# Substitutions in a minibinder against a Mucilaginibacter redoxin domain protein

The target is a redoxin domain protein from Mucilaginibacter.

Target sequence: MKKITIYIVLALLCLNFRVNAQHLQSVKPLTIGDTLPDIMLNNLIHYKSTTAKLADFKGKVILLDFWATWCSNCINGLPHMDSLQKQFNGKLQVFLINCKKTGDDLDKINTLFKRIAYTPHLPVAVQDTTCSNYFRFTALPHYVWINQQGLIVAITGKKEVTDANVSRLITYGRIDLPVKIDRVR

Starting binder: QPEFDLDEMYKEFNKAFPLDDDEEYVFYDDFEEFMKRKGKEIDEDNSEELYRYFQEFMEEEKRKRQ

The predicted pose of the binder on its target:
Amino acid sequence: MKKITIYIVLALLCLNFRVNAQHLQSVKPLTIGDTLPDIMLNNLIHYKSTTAKLADFKGKVILLDFWATWCSNCINGLPHMDSLQKQFNGKLQVFLINCKKTGDDLDKINTLFKRIAYTPHLPVAVQDTTCSNYFRFTALPHYVWINQQGLIVAITGKKEVTDANVSRLITYGRIDLPVKIDRVR
Amino acid sequence: QPEFDLDEMYKEFNKAFPLDDDEEYVFYDDFEEFMKRKGKEIDEDNSEELYRYFQEFMEEEKRKRQ
């Protein structure tokens, strides 16, 4: 009796694990012109909760900042992202996305912030596997721009992330920026 | 003893194969594909295995850039 119950529980656990893994790997990549699905950010630090649904931020511009602790140009841009959040608070939400595929973890991120004597006041998704499946990139830094209706309106490198461009998206709900070309594998 | 991990691999890769425009390459998918061809999965806890396969991967990437 107990042995049969243990086998059923173990089989159900294995099935749930495989279904979740297959689901994450099978998601269709998003691009400019697509509407955000109901993406859940997990493992957030520097936020009021450890999770956030991106859909709850409709009405604001969302800027997804993909970065890594070994990416010098990403790191040099963090104070400016913090400044943008302060300047446009209530109209903008910046999320710092640290993808699992970068090899980073919480300890590496915290060690970096201590080493550079600077900690951003922005939510950081640690070891993300959700945004990296929806927004596939091959080079950092990488930015995804989402308008107030949840429409993906731009995908850029760092050069396009300026106060003027963020202000234009906030004001008009649309923007036309040079598209970042992913590096070929 | 310091472990060899993905962070060290990224530093070494981007030093050897720097991109233009102050961008840095994210090789994880390429390395995962390489490891699958070897019949292996990336095991981030096995630094000895990671080091050996990463050096082979680096040689393959070097040949692609000739």

All structures and outcomes here are computed predictions of the interface, not measurements.

## The first helix, the loop and the second helix

The first mutant changes binder Leu6 to Glu, Asp21 to His and Asp30 to Tyr. On the target, Leu6 rests against Gly103, Asp21 grazes Arg183, and Asp30 forms a salt bridge with Arg185. Predicted engagement fades sharply, leaving no reliable pose. Losing acids beside arginines may contribute.

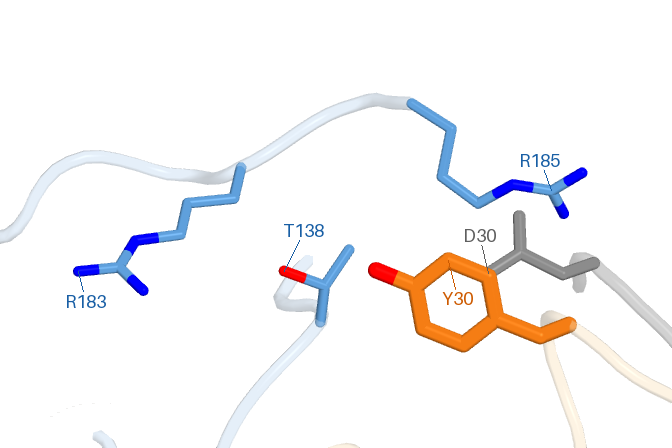
Asp30 to Tyr near target Thr138, Arg183 and Arg185, with the old side chain gray, the new one orange and target residues blue. Only one of the repeated predictions is pictured each time, with dashes for its possible hydrogen bonds; the text counts only contacts that most of the models share.

Next come Leu19 to Trp, Asp21 to Ser and Val26 to Asn. Leu19 and Asp21 lie by target Arg183, and Val26 nestles among target Trp70, Lys101 and Phe137 through Leu140. The modeled complex is destabilized. Trp19 extends to target Ala139 and Arg185, Ser21's backbone hydrogen-bonds to target Asn73, and Asn26 trades much of its packing for a hydrogen bond to the Lys101 backbone. No single cause stands out.

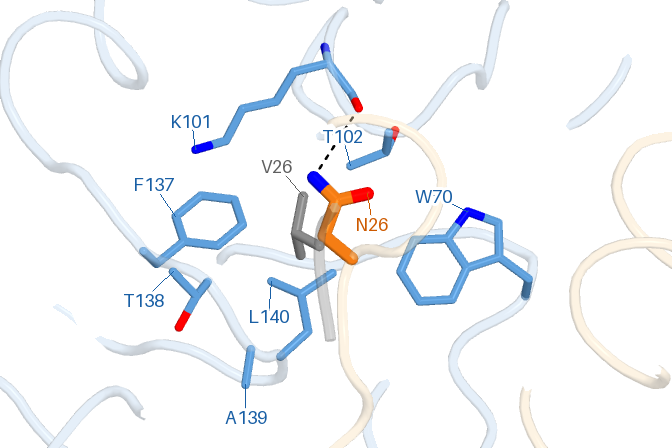
Val26 to Asn among target Trp70, Lys101, Thr102 and Phe137 through Leu140.

Asp5 to Ser, Leu6 to Gln and Glu24 to Arg alter, respectively, a salt bridge to target Lys108, packing on target Gly103, and a residue against target Trp70 and Cys71. This mutant is expected to bind far more weakly than the baseline, and it has no dependable placement. Shifting toward positive charge may suit this basic surface poorly.

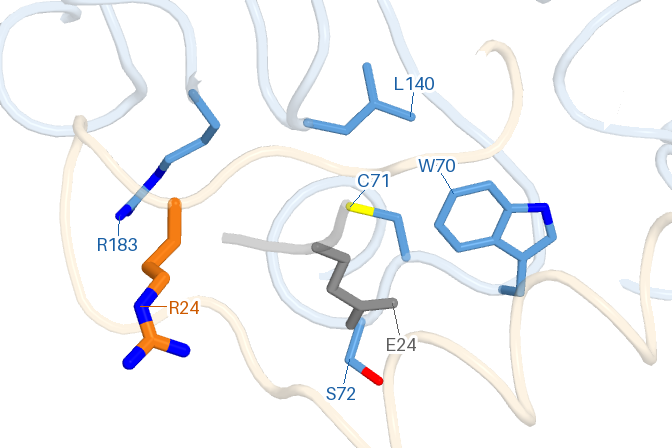
Glu24 to Arg, overlaid on the baseline pose, near target Trp70, Cys71, Ser72 and Leu140.

Asp5 to Glu, Leu19 to Ile and Asp22 to Glu affect contacts with target Lys108, Arg183 and Asn73, respectively. Predicted binding deteriorates greatly, and the docking becomes uncertain. Every charge is preserved, so side-chain shape may matter.

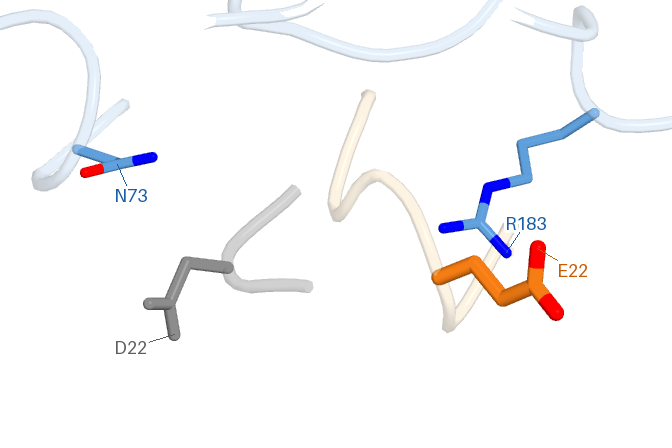
Asp22 to Glu, overlaid on the baseline pose, near target Asn73 and Arg183.

Another mutant combines Asn14 to Gly, Glu23 to Met and Glu33 to Val. Asn14 brushes target Trp70 and Glu33 has no regular partner, while Glu23 lies on target Ala139 and Leu140 and pairs with Arg183. With these substitutions, the binder's hold is expected to loosen drastically. No clear pose emerges. Methionine cannot keep the salt bridge, and glycine may weaken the first helix.

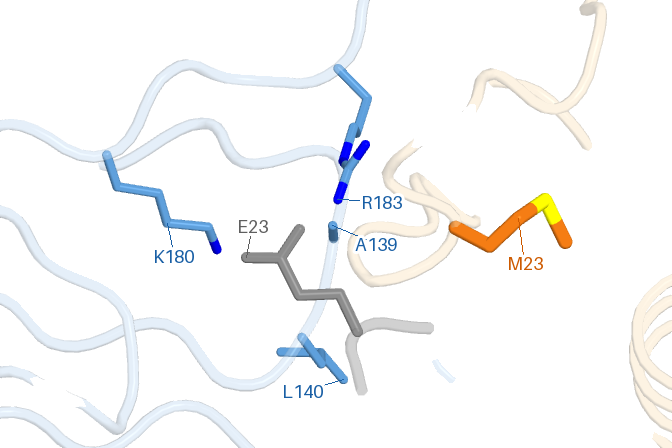
Glu23 to Met, overlaid on the baseline pose, near target Ala139, Leu140, Lys180 and Arg183.

Lys11 to Glu and Asn14 to Phe replace neighbors of target Trp70, while Leu19 to Glu replaces packing on target Arg183. The predicted interaction is severely undermined, with no trustworthy arrangement. Simply adding acids to face a basic target appears insufficient.

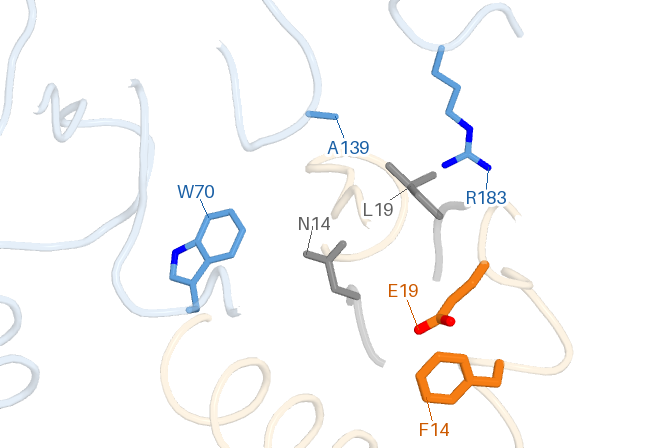
Leu19 to Glu and Asn14 to Phe near target Trp70, Ala139 and Arg183.

## Around target Trp70, Asn73 and Lys108

Tyr10 to Phe removes the hydroxyl from a helix residue that packs against target Trp70 and Thr102 and hydrogen-bonds to the Lys101 backbone. Modeled engagement intensifies. Phe10 retains the packing without that bond, and binder Asp7 gains a salt bridge to target Lys108. The ring seems to be what counts, perhaps settling better without a polar tip. This mutant becomes the baseline.

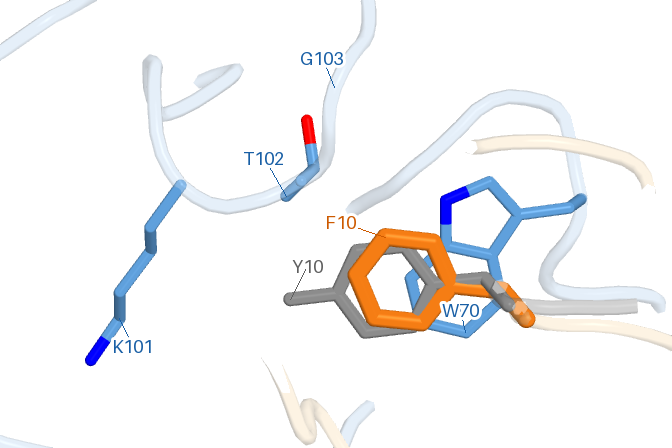
Tyr10 to Phe beside target Trp70, Lys101, Thr102 and Gly103.

Asp5 to Thr changes a residue that now only skims target Lys108. The modeled complex is heavily destabilized and lacks a credible pose. So light a contact does not explain the loss.

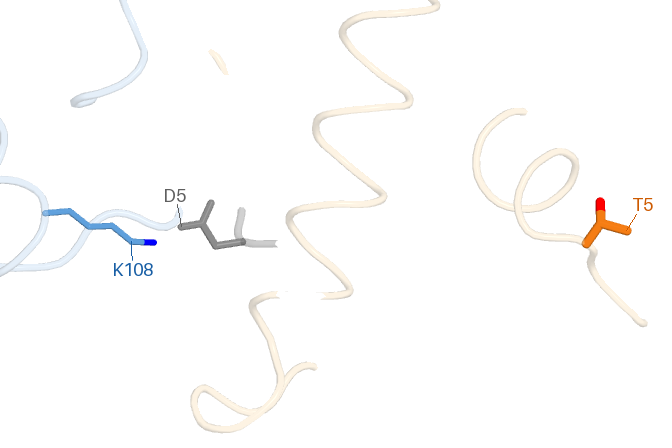
Asp5 to Thr, overlaid on the baseline pose, near target Lys108.

Asp7 to Ala, Glu24 to Ser and Glu41 to Pro come together. Asp7 touches target Thr69, Trp70 and Lys108 but sits near the like-charged Asp104. Glu24 meets target Cys71 and the backbones of Ser72 and Leu140, and Glu41 has no stable contact. This mutant is predicted to bind more strongly than the baseline.

Ala7 rests on target Gly103 and Lys108. Ser24 loses the Ser72 bond but fits against Trp70 and Cys71 and keeps the backbone pairing with Leu140, while Pro41 remains without a partner. Relief of charge repulsion may help, though no substitution is isolated. All three carry forward.

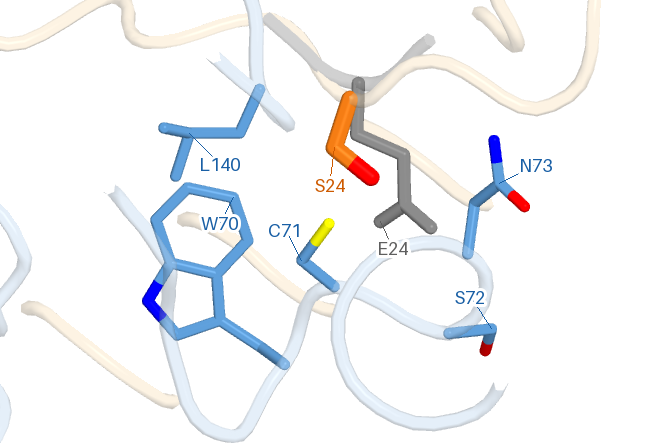
Glu24 to Ser beside target Trp70, Cys71, Ser72, Asn73 and Leu140.

Asp22 to Gly removes a side chain from a loop position lying against target Asn73. Computed binding deteriorates steeply, with no convincing placement. Glycine may give up that packing and leave the loop too flexible.

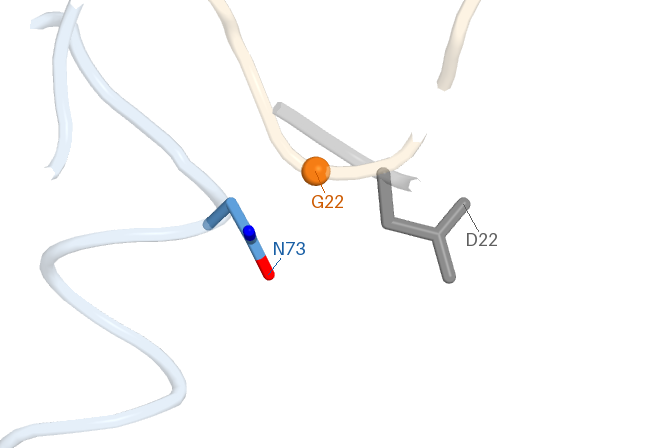
Asp22 to Gly beside target Asn73.

Asp5 to Thr and Val26 to Asn return, joined by Asp20 to Glu. Here Asp5 forms a salt bridge with target Lys108, Asp20 grazes target Arg183, and Val26 packs along target Phe137 through Leu140. The binder's hold is predicted to tighten.

Thr5 and Glu20 make only glancing contact. Asn26 touches target Trp70, hydrogen-bonds to the Lys101 backbone and keeps the backbone pairing with Thr138. Binder Asp21, Glu32 and Glu44 gain salt bridges to target Lys159, Lys101 and Lys108, respectively, which may account for the gain. Thr5 and Asn26 each appeared in a mutant predicted to be weaker, so their effects seem to depend on context. This is the new baseline.

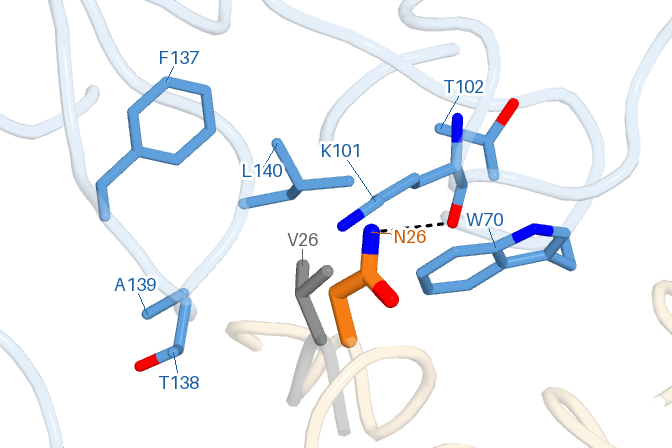
Val26 to Asn among target Trp70, Lys101, Thr102 and Phe137 through Leu140.

## The aromatic contacts and the target's arginines

Phe10 to Gln, Glu23 to Tyr and Tyr25 to Asp replace, respectively, the ring on target Trp70, a salt bridge to target Arg183, and packing on target Thr138 and Arg185. The computed interaction is badly undermined, and the binder's position is unresolved. Lost aromatic packing and lost charge pairing are both plausible causes.

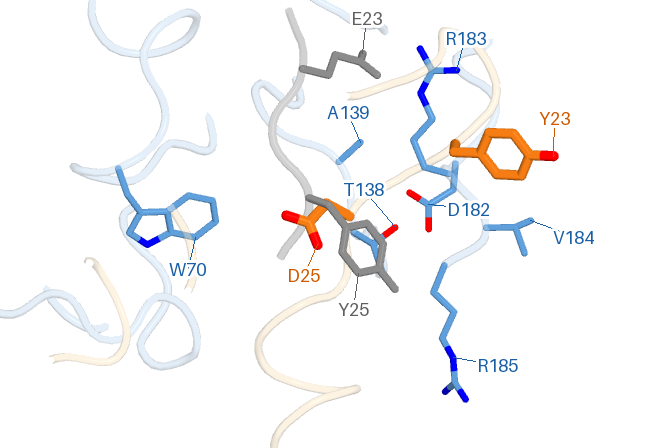
Glu23 to Tyr and Tyr25 to Asp, overlaid on the baseline pose, near target Trp70, Thr138, Ala139, Arg183 and Arg185.

Lys11 to Arg changes a residue lying against target Trp70 and near the like-charged Arg115. Predicted engagement remains steady. Arg11 has the same neighbors, suggesting that either long basic side chain serves. The baseline keeps Lys11.

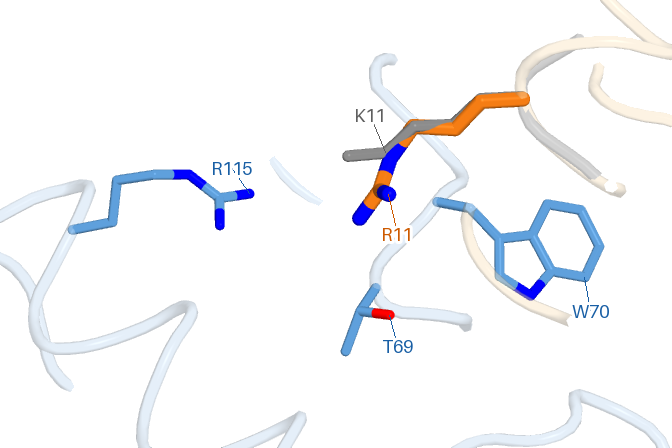
Lys11 to Arg near target Thr69, Trp70 and Arg115.

Glu20 to Gln, Tyr25 to Gly and Asp30 to Ala follow. Glu20 skims target Arg183, Tyr25 lies on target Thr138 and Arg185, and Asp30 pairs with Arg185. The modeled complex is greatly destabilized, without a believable pose. Stripping both packing and charge from around Arg185 may be responsible.

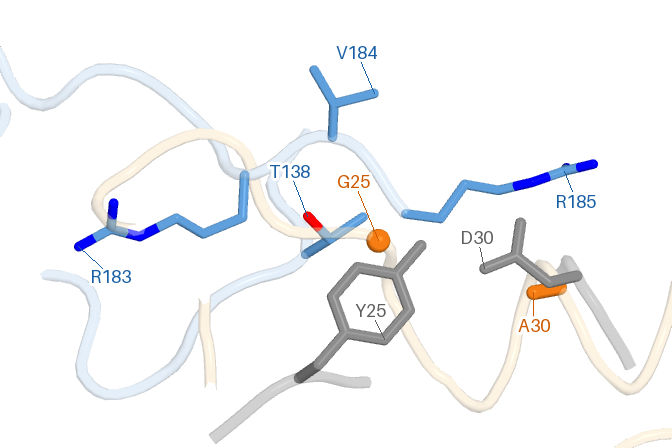
Tyr25 to Gly and Asp30 to Ala, overlaid on the baseline pose, near target Thr138, Arg183, Val184 and Arg185.

Phe10 to Tyr and Ser24 to Glu restore starting residues beside target Trp70, while Asp30 to Glu lengthens the acid paired with target Arg185. This mutant is expected to bind much more weakly than the baseline, and its docking is unreliable. Undoing earlier substitutions may contribute, as may the longer reach of Glu30.

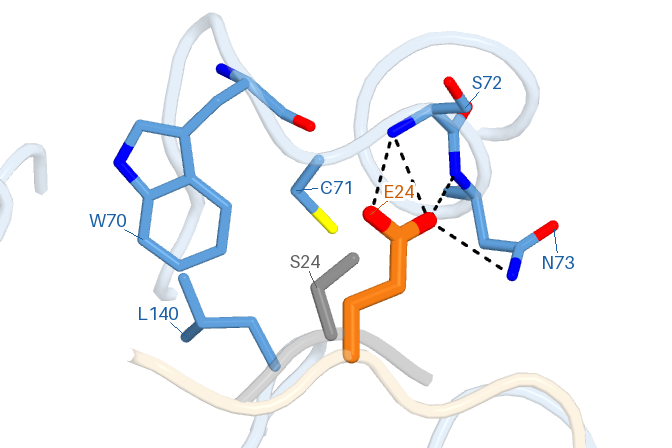
Ser24 to Glu beside target Trp70, Cys71, Ser72, Asn73 and Leu140.

Leu19 to Met and Glu20 to Ser alter neighbors of target Arg183, and Glu44 to Ala removes a salt bridge to target Lys108. Predicted binding deteriorates markedly, with no secure pose. The missing acids or altered packing could each play a part.

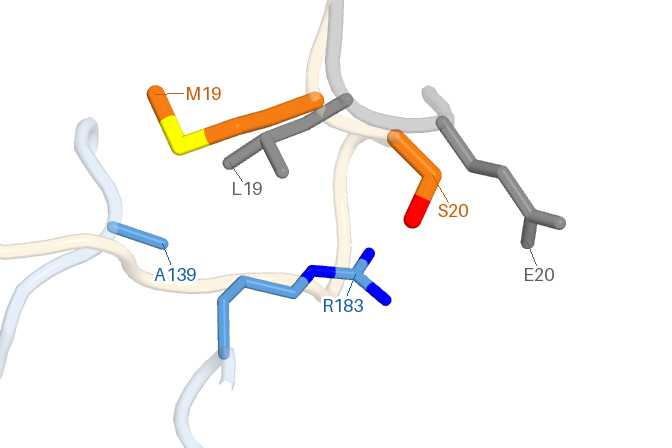
Leu19 to Met and Glu20 to Ser, overlaid on the baseline pose, near target Ala139 and Arg183.

## What the target wants

The best design carries Asp5 to Thr, Asp7 to Ala, Tyr10 to Phe, Asp20 to Glu, Glu24 to Ser, Val26 to Asn and Glu41 to Pro. Its interface is confidently modeled, and its predicted binding is far better than the starting binder's.

Final binder: QPEFTLAEMFKEFNKAFPLEDDESYNFYDDFEEFMKRKGKPIDEDNSEELYRYFQEFMEEEKRKRQ

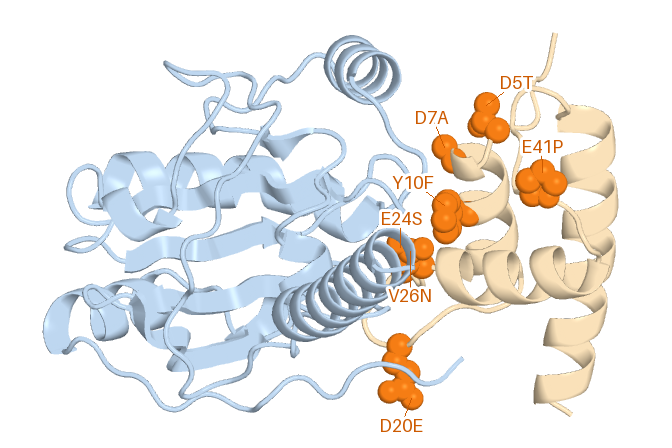
The whole final complex, with the target pale blue, the binder pale orange and side chains that differ from the start as orange spheres.

The predictions favor a nonpolar aromatic ring at binder position 10 against target Trp70 and Thr102, with lysine or arginine at 11. In the loop, positions 24 and 26 pair their backbones with target Leu140 and Thr138, and Asp22 rests against target Asn73. Small residues at 7 and 24 and asparagine at 26 are favored, though only as parts of combinations.

Binder acids meet the target's basic residues: Asp21 with Lys159 and Arg183, Glu23 with Arg183, Asp30 with Arg185, Asp29 and Glu32 with Lys101, and Glu44 with Lys108. Binder Leu6, Leu19 and Tyr25 add packing.

The predictions argue against glycine at 22 and a return to tyrosine at 10. Every mutant replacing Leu6, Leu19, Glu23, Tyr25 or Asp30 also fares worse, although always alongside other substitutions. Even chemically mild changes can cost this binder its predicted pose, so each needs checking in the design that will carry it.